Q: The target is a bacterial DUF5069 domain-containing protein: MDLSQQPPRRWSDTLAGMMWLPRLIDKVRAFQADTLGTYAYPSALDQSFMRRFQLTPAYIERLVRDAASDETIGTAIRARIQLSDEEVHRRCAIFRDKYRLAFAVLDRDDGYVRGLGYPLPQFLQRPLWRWYQRWSAQKASATSV

The starting minibinder is: NDDEVADLRRRANSYASRLYSLPISPRTRRIVRILEELFELADTTRIMKFVVAILEIILEYAQ

The two are predicted to dock like this:
């Protein structure tokens, strides 16, 4: 996985009923290949997700390295954490609600959605997004070879 | 890249600290706290740069 070439899977994508997990796997693969680009691992969101689902960086890094597929990863995690489908959904809902602003920003920054998103009043969203786009373009131009 | 992240964190902390030392409105104070949280939760250096730039602009207008 080369995250300088494409975004990781979206924060809302699920594997074995767990949101964020496809994204985490993509970032761990990129971390192990030294291809994170501008993405961070482990980010605070990665760590919050792992704590919420009884996972550690050491465990997930080993599991991702050794597993043949995403399905194998998902099955191993579910066998380890032993939470019901209902409890997994409940913890995902809490995680989603707690970080809704951050997820809206990720969608725009990853390129899955245009603009700043729902959490900001609509009259503020467009000016902030236009400013952000101009600033990012200027900064990228100034720091590129 | 770790040097870039460290620099961005130093600048974000500096701008936020300077803003808190000014007589800023409660709304501005809440915006600064939201921006600090967004920096901490940033999944990319692009988001970190965005936060730093906004904090710098707010500081410029608040002085």
């Amino acid at each position: 996985m080369d995250l300088s070439q494409q975004p990781p899977r979206r924060w809302s994508d699920t594997l074995a009923g767990m949101m964020w997990l496809p994204r985490l796997i993509d970032k761990v693969r990129a971390f192990q290949a030294d291809t994170l680009g501008t993405y961070a691992y482990p980010s605070a969101l990665d760590q919050s997700f792992m704590r919420r689902f009884q996972l550690t960086p050491a465990y997930i890094e080993r599991l991702v390295r050794d597993a043949a597929s995403d399905e194998t990863i998902g099955t191993a995690i579910r066998a380890r954490i032993q939470l019901s489908d209902e409890e997994v959904h409940r913890r995902c809902a809490i995680f989603r609600d707690k970080y809704r602003l951050a997820f809206a920003v990720l969608d725009r920054d990853d390129g899955y959605v245009r603009g700043l998103g729902y959490p900001l009043p609509q009259f503020l969203q467009r000016p902030l997004w236009r400013w952000y786009q101009r600033w990012s373009a200027q900064k990228a131009s100034a720091t590129s070879v | 890249n770790d040097d870039e992240v460290a620099d961005l964190r130093r600048r974000a902390n500096s701008y936020a600290s300077r803003l808190y030392s000014l007589p800023i409105s409660p709304r501005t104070r809440r915006i600064v706290r939201i921006l600090e949280e967004l920096f901490e939760l940033a999944d990319t250096t692009r988001i970190m740069k965005f936060v730093v730039a906004i904090l710098e602009i707010i500081l410029e207008y608040a002085q």

All structures and outcomes here come from computed predictions, not measurements.

Does binding rise after the binder edits Leu38Ser, Arg46Lys and Ala53Trp?

A: No, predicted binding falls, so they are dropped. Binder Arg46 hydrogen-bonds to target Thr38, Tyr39 and Asp109, and forms a salt bridge with the last. Binder Leu38 grazes target Val105, while binder Ala53 has no steady partner. Lysine may not sustain arginine's network, but the candidate cannot be placed reliably, and no edit is isolated.

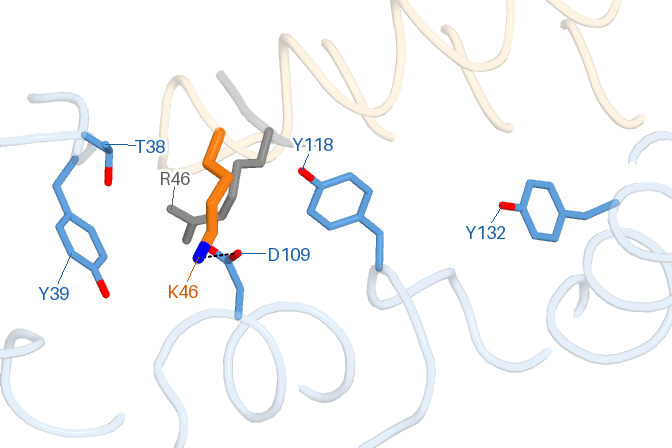
Arg46Lys near target Thr38, Tyr39 and Asp109, with the old side chain gray, the new one orange and target residues blue. These views use one predicted model apiece and draw its polar contacts as dashes; the discussion ignores those that don't recur across predictions.

Q: Does Thr45Leu reduce the binder's hold on the target?

A: Yes, the predicted hold is reduced, so threonine stays. Binder Thr45 begins helix 3 with a backbone-to-backbone hydrogen bond to target Thr38. Leucine could make that bond too, so this contact doesn't explain why the candidate's placement becomes uncertain.

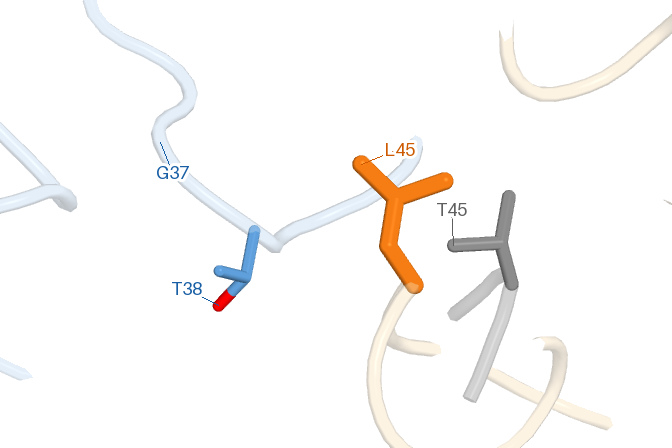
Thr45Leu beside target Gly37 and Thr38.

Q: Give me a call on Leu38Tyr, Asp43Val and Phe50Tyr: keep, cut, or indifferent?

A: Cut; predicted binding worsens, with no dependable pose. Asp43, in the binder's loop between helices 2 and 3, forms salt bridges with target Arg23 and Lys27 and hydrogen bonds with target Ala40 and Ser43. Binder Leu38 and Phe50 only brush the target, so the lost charge is the likeliest cause, though untested alone.

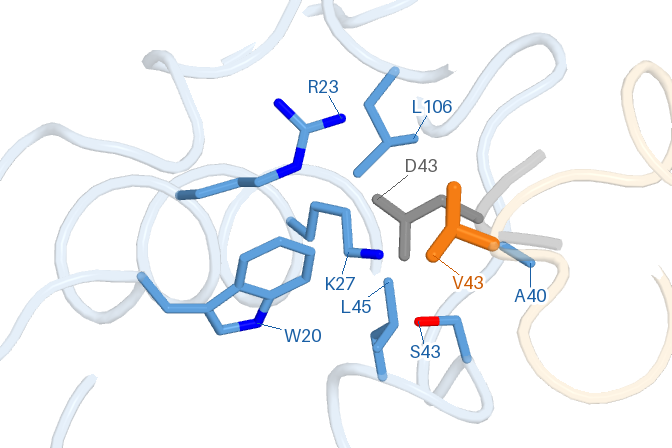
Asp43Val among target Trp20, Arg23, Lys27 and Ser43.

Q: How would you characterise the impact of Ile54Met on the bound state?

A: Its modelled stability is about the same, and isoleucine stays. Binder Ile54, in helix 3, rests against target Trp131. With methionine the pose shifts and that contact goes, apparently at little cost.

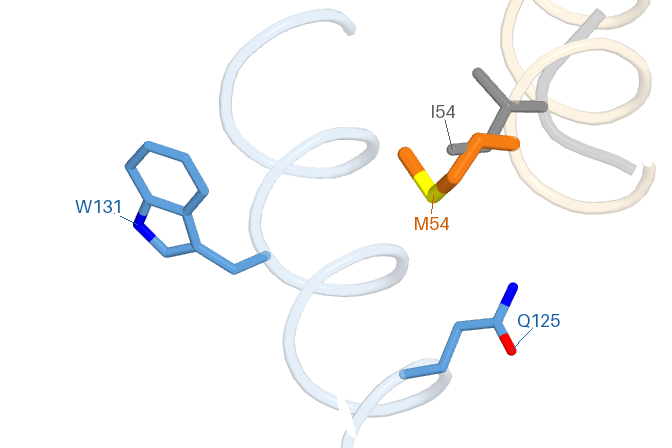
Ile54Met with target Gln125 and Trp131.

Q: Determine whether binding rises after Ile34Val, Glu40Leu and Asp43Tyr.

A: No, predicted binding falls sharply, and the starting design stands. Binder Ile34 and Glu40, in helix 2, make little or no contact. No reliable pose emerges, but suspicion again falls on binder position 43, where a bulky, neutral tyrosine cannot replace aspartate's salt bridges.

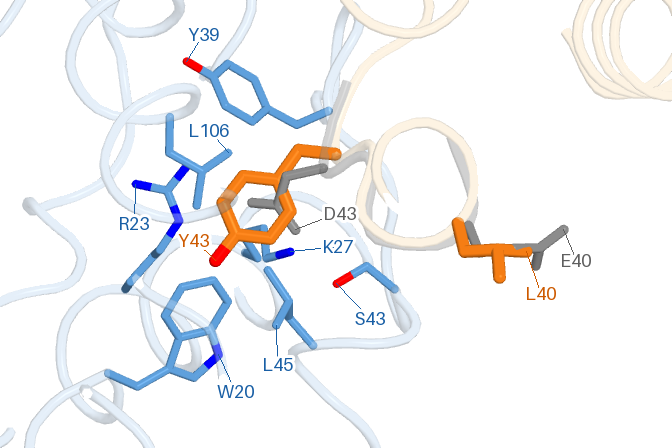
Asp43Tyr and Glu40Leu laid onto the earlier pose, near target Trp20, Arg23 and Lys27.

Q: Does Thr44Ser loosen the hold?

A: No, the predicted hold becomes much firmer, making this the best design so far. Both residues, in the binder's loop, lie against target Tyr39 and hydrogen-bond to target Asp109, so the contacts don't explain the gain. Shedding threonine's methyl group may let the loop settle more comfortably.

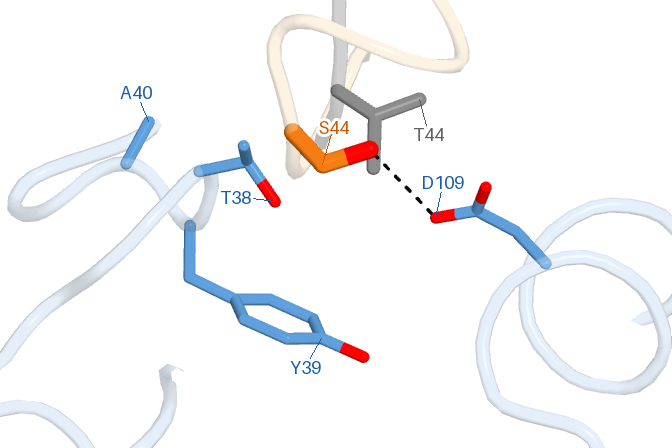
Thr44Ser beside target Tyr39 and Asp109.

Q: Ile34Glu with Ile58Thr: keep, cut, or indifferent?

A: Cut; predicted binding worsens greatly. Binder Ile34 lightly touches target Leu101 and Leu124, greasy neighbours ill suited to a charge. Binder Ile58 has no steady target contact. Both polar replacements might also weaken the binder's own core, but the candidate's pose is too uncertain to interpret.

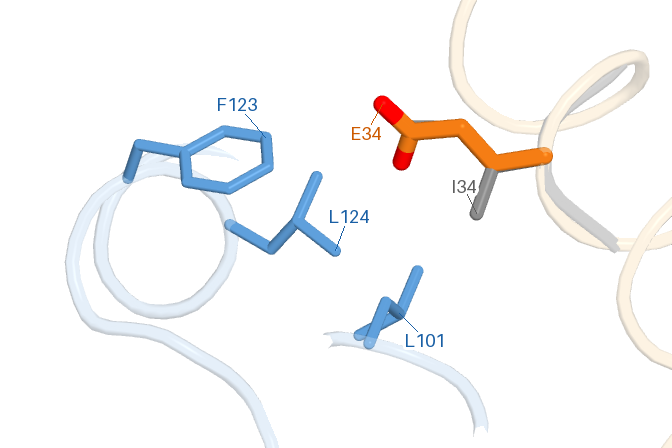
Ile34Glu laid onto the earlier pose, near target Leu101, Phe123 and Leu124.

Q: What does Phe50Met do to the bound state?

A: The modelled bound state is stabilised, and the edit carries forward. In binder helix 3, Phe50 has no lasting contact, and methionine only skims target Val105. However, the pose shifts: binder Ile31, Ala53 and Ile54 now meet target Phe123, Trp131 and Leu124 respectively, while binder Tyr61 leaves Trp131. The flexible methionine may let the helices sit better on this hydrophobic surface.

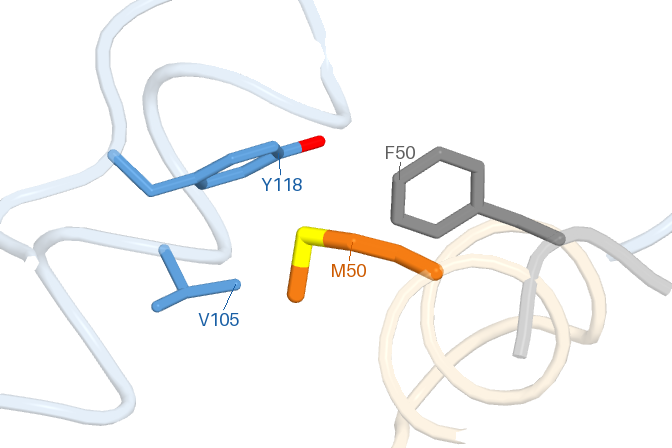
Phe50Met with target Val105 and Tyr118.

Q: Does binding rise after Ile47Ser and Lys49Arg?

A: No, predicted binding falls steeply, so neither is kept. Binder Ile47 packs against target Val105 and Asp109, whereas serine offers only a hydrogen bond to Asp109. Binder position 49 loses its faint touch on target Trp131. Lost hydrophobic packing at 47 is the likelier cause, though the edits aren't separated.

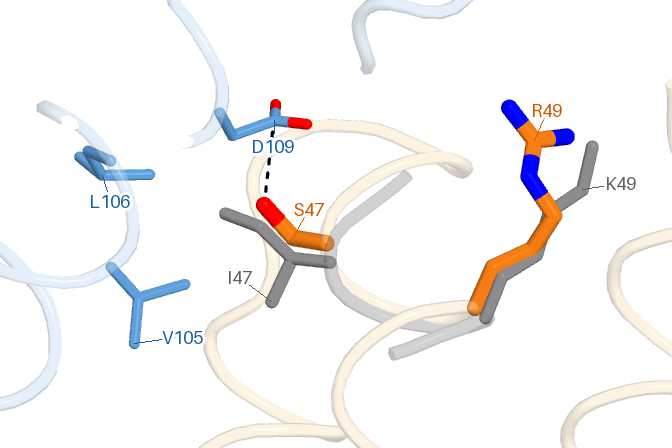
Ile47Ser and Lys49Arg with target Val105, Leu106 and Asp109.

Q: Do Ala53Gly and Tyr61Glu reduce the hold?

A: No, the predicted hold becomes firmer, and both join the best design so far. Near the binder's end, Tyr61 hardly reaches target Pro127, but glutamate forms salt bridges with target Arg126 and Arg130. Binder Gly53 largely lets go of target Trp131, which binder Ile54 picks up. Charge pairing plausibly helps, although glycine may contribute.

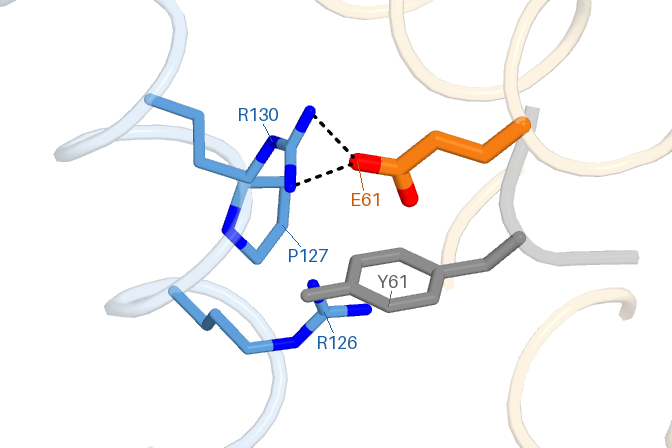
Tyr61Glu near target Arg126, Pro127 and Arg130.

Q: What is your call on Ile57Tyr?

A: Indifferent; predicted binding is flat, so isoleucine remains. Binder Ile57 lies against target Arg130, Trp131 and Arg134, while tyrosine meets target Pro127 and Arg130. One patch of packing seems to substitute for the other.

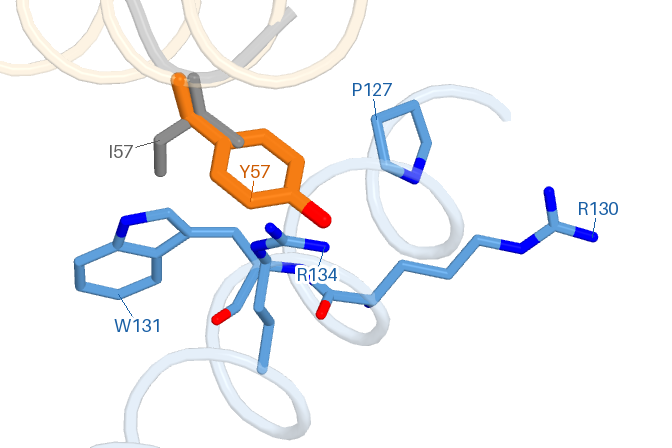
Ile57Tyr among target Pro127, Arg130, Trp131 and Arg134.

Q: How does Arg46Gln affect the bound state?

A: The modelled bound state is destabilised, so arginine stays. Binder Arg46 hydrogen-bonds to target Thr38 and Tyr39 and pairs with the charge of target Asp109. The shorter, neutral glutamine merely rests on Thr38, suggesting that reach and charge matter here.

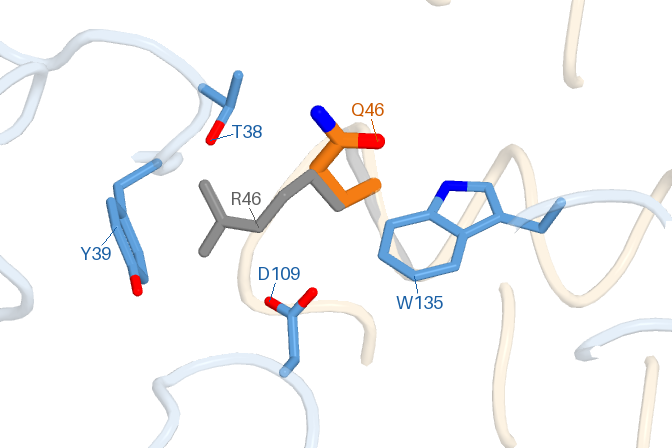
Arg46Gln beside target Thr38, Tyr39 and Asp109.

Q: Determine whether binding rises after Arg30Lys, Ile31Ala and Glu40Trp.

A: Yes, predicted binding rises, and all three helix 2 edits carry forward. Binder Lys30 leans on target Phe123, where arginine had no steady contact. Binder Ala31 keeps Phe123 and adds target Leu124, and binder Trp40 packs against target Ala44, which glutamate only grazed. Broader nonpolar contact may explain the gain, but no single edit can claim it.

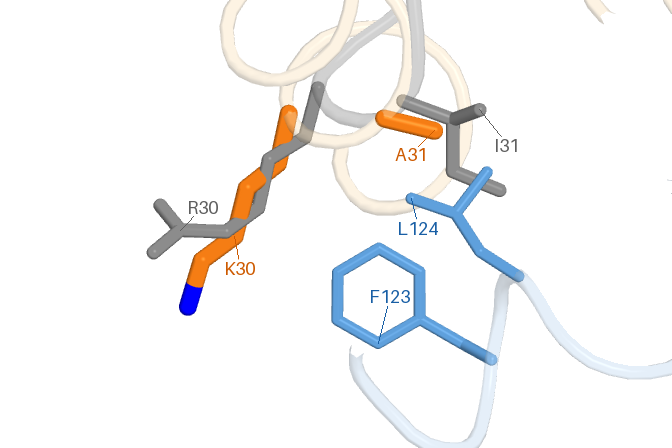
Ile31Ala and Arg30Lys with target Phe123 and Leu124.

Q: Does Ala31Gly weaken the hold?

A: No, the predicted hold is essentially unaffected, and alanine stays. Without its methyl group, contact with target Phe123 and Leu124 becomes faint, and binder Ile34 also comes away from Phe123. That packing appears dispensable.

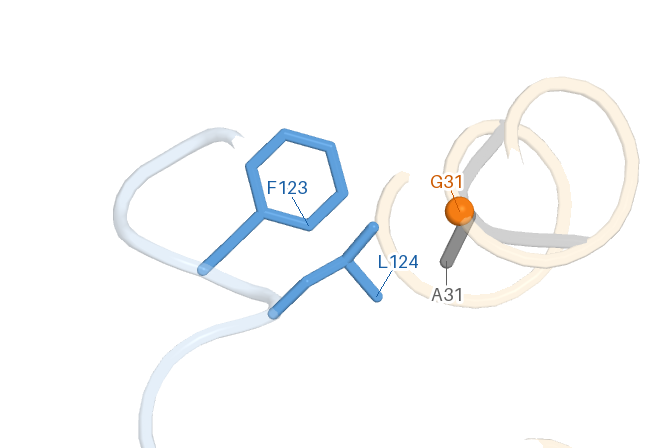
Ala31Gly beside target Phe123 and Leu124.

Q: Keep, cut, or indifferent on Lys30Ile, Trp40Ile and Ala42Lys?

A: Cut; predicted binding is far worse. Binder Ile30 still meets target Phe123, and binder Lys42, like alanine, only brushes target Ala40 and Ser43. But binder Ile40 scarcely reaches target Ala44, and binder Leu38 and Asp43 lose their packing on target Leu101 and Trp20 respectively. Less bulk at 40 or the new charge at 42 may unsettle the loop.

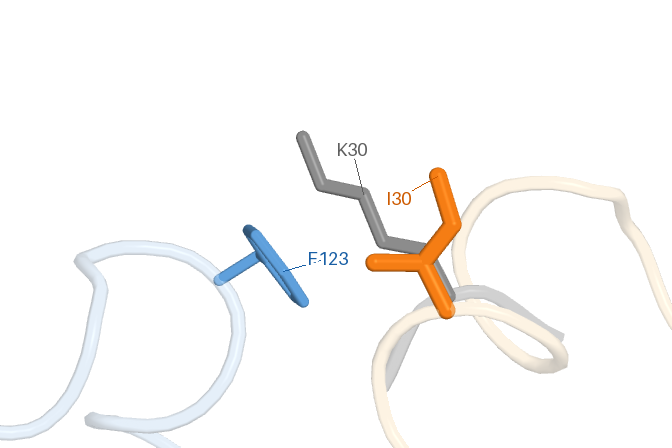
Lys30Ile beside target Phe123.

Q: How would you characterise the bound state after Ala31Arg and Ser44Gln?

A: It is predicted to be strongly destabilised, so both are dropped. Binder Arg31 adds packing on target Pro127 and a hydrogen bond to the backbone of target Phe123. Binder Gln44 adds hydrogen bonds to target Thr38 and Tyr39, yet binder Arg46 loses its own to Tyr39. Glutamine may crowd the loop, though the contacts don't settle the cause.

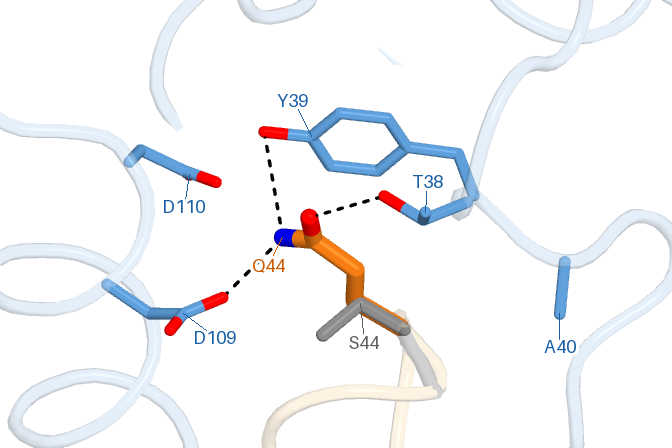
Ser44Gln among target Thr38, Tyr39 and Asp109.

Q: Which design is best overall?

A: The one carrying Arg30Lys, Ile31Ala, Glu40Trp, Thr44Ser, Phe50Met, Ala53Gly and Tyr61Glu. Its interface is confidently modelled, and it is predicted to bind far better than the start: NDDEVADLRRRANSYASRLYSLPISPRTRKAVRILEELFWLADSTRIMKMVVGILEIILEEAQ

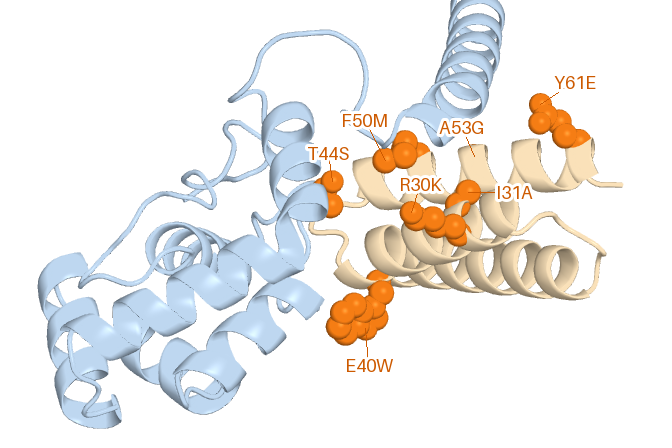
The final complex, with the target pale blue, the binder pale orange and side chains that differ from the start as orange spheres.

Q: What does this target want from a binder?

A: The predictions favor a precise polar anchor around the binder's loop: an acidic Asp43 facing target Arg23 and Lys27, then a small Ser44 and a long, positive Arg46 engaging target Tyr39 and Asp109. Between them, threonine is preferred to leucine.

They also favor nonpolar packing on either side. In helix 2, binder Trp40 and Leu41 cover target Ala44 and Leu45, while binder Lys30, Ala31 and Ile34 gather on target Phe123. In helix 3, binder Ile47 meets target Val105, a flexible Met50 on the binder meets target Tyr118 and Trp131, and binder Glu61 adds a negative charge beside target Arg126 and Arg130.

Binder positions 31, 54 and 57 tolerate some change. The predictions argue against removing the charge at 46 and, from combined edits only, against losing Asp43, enlarging Ser44 or making Ile34 or Ile47 polar.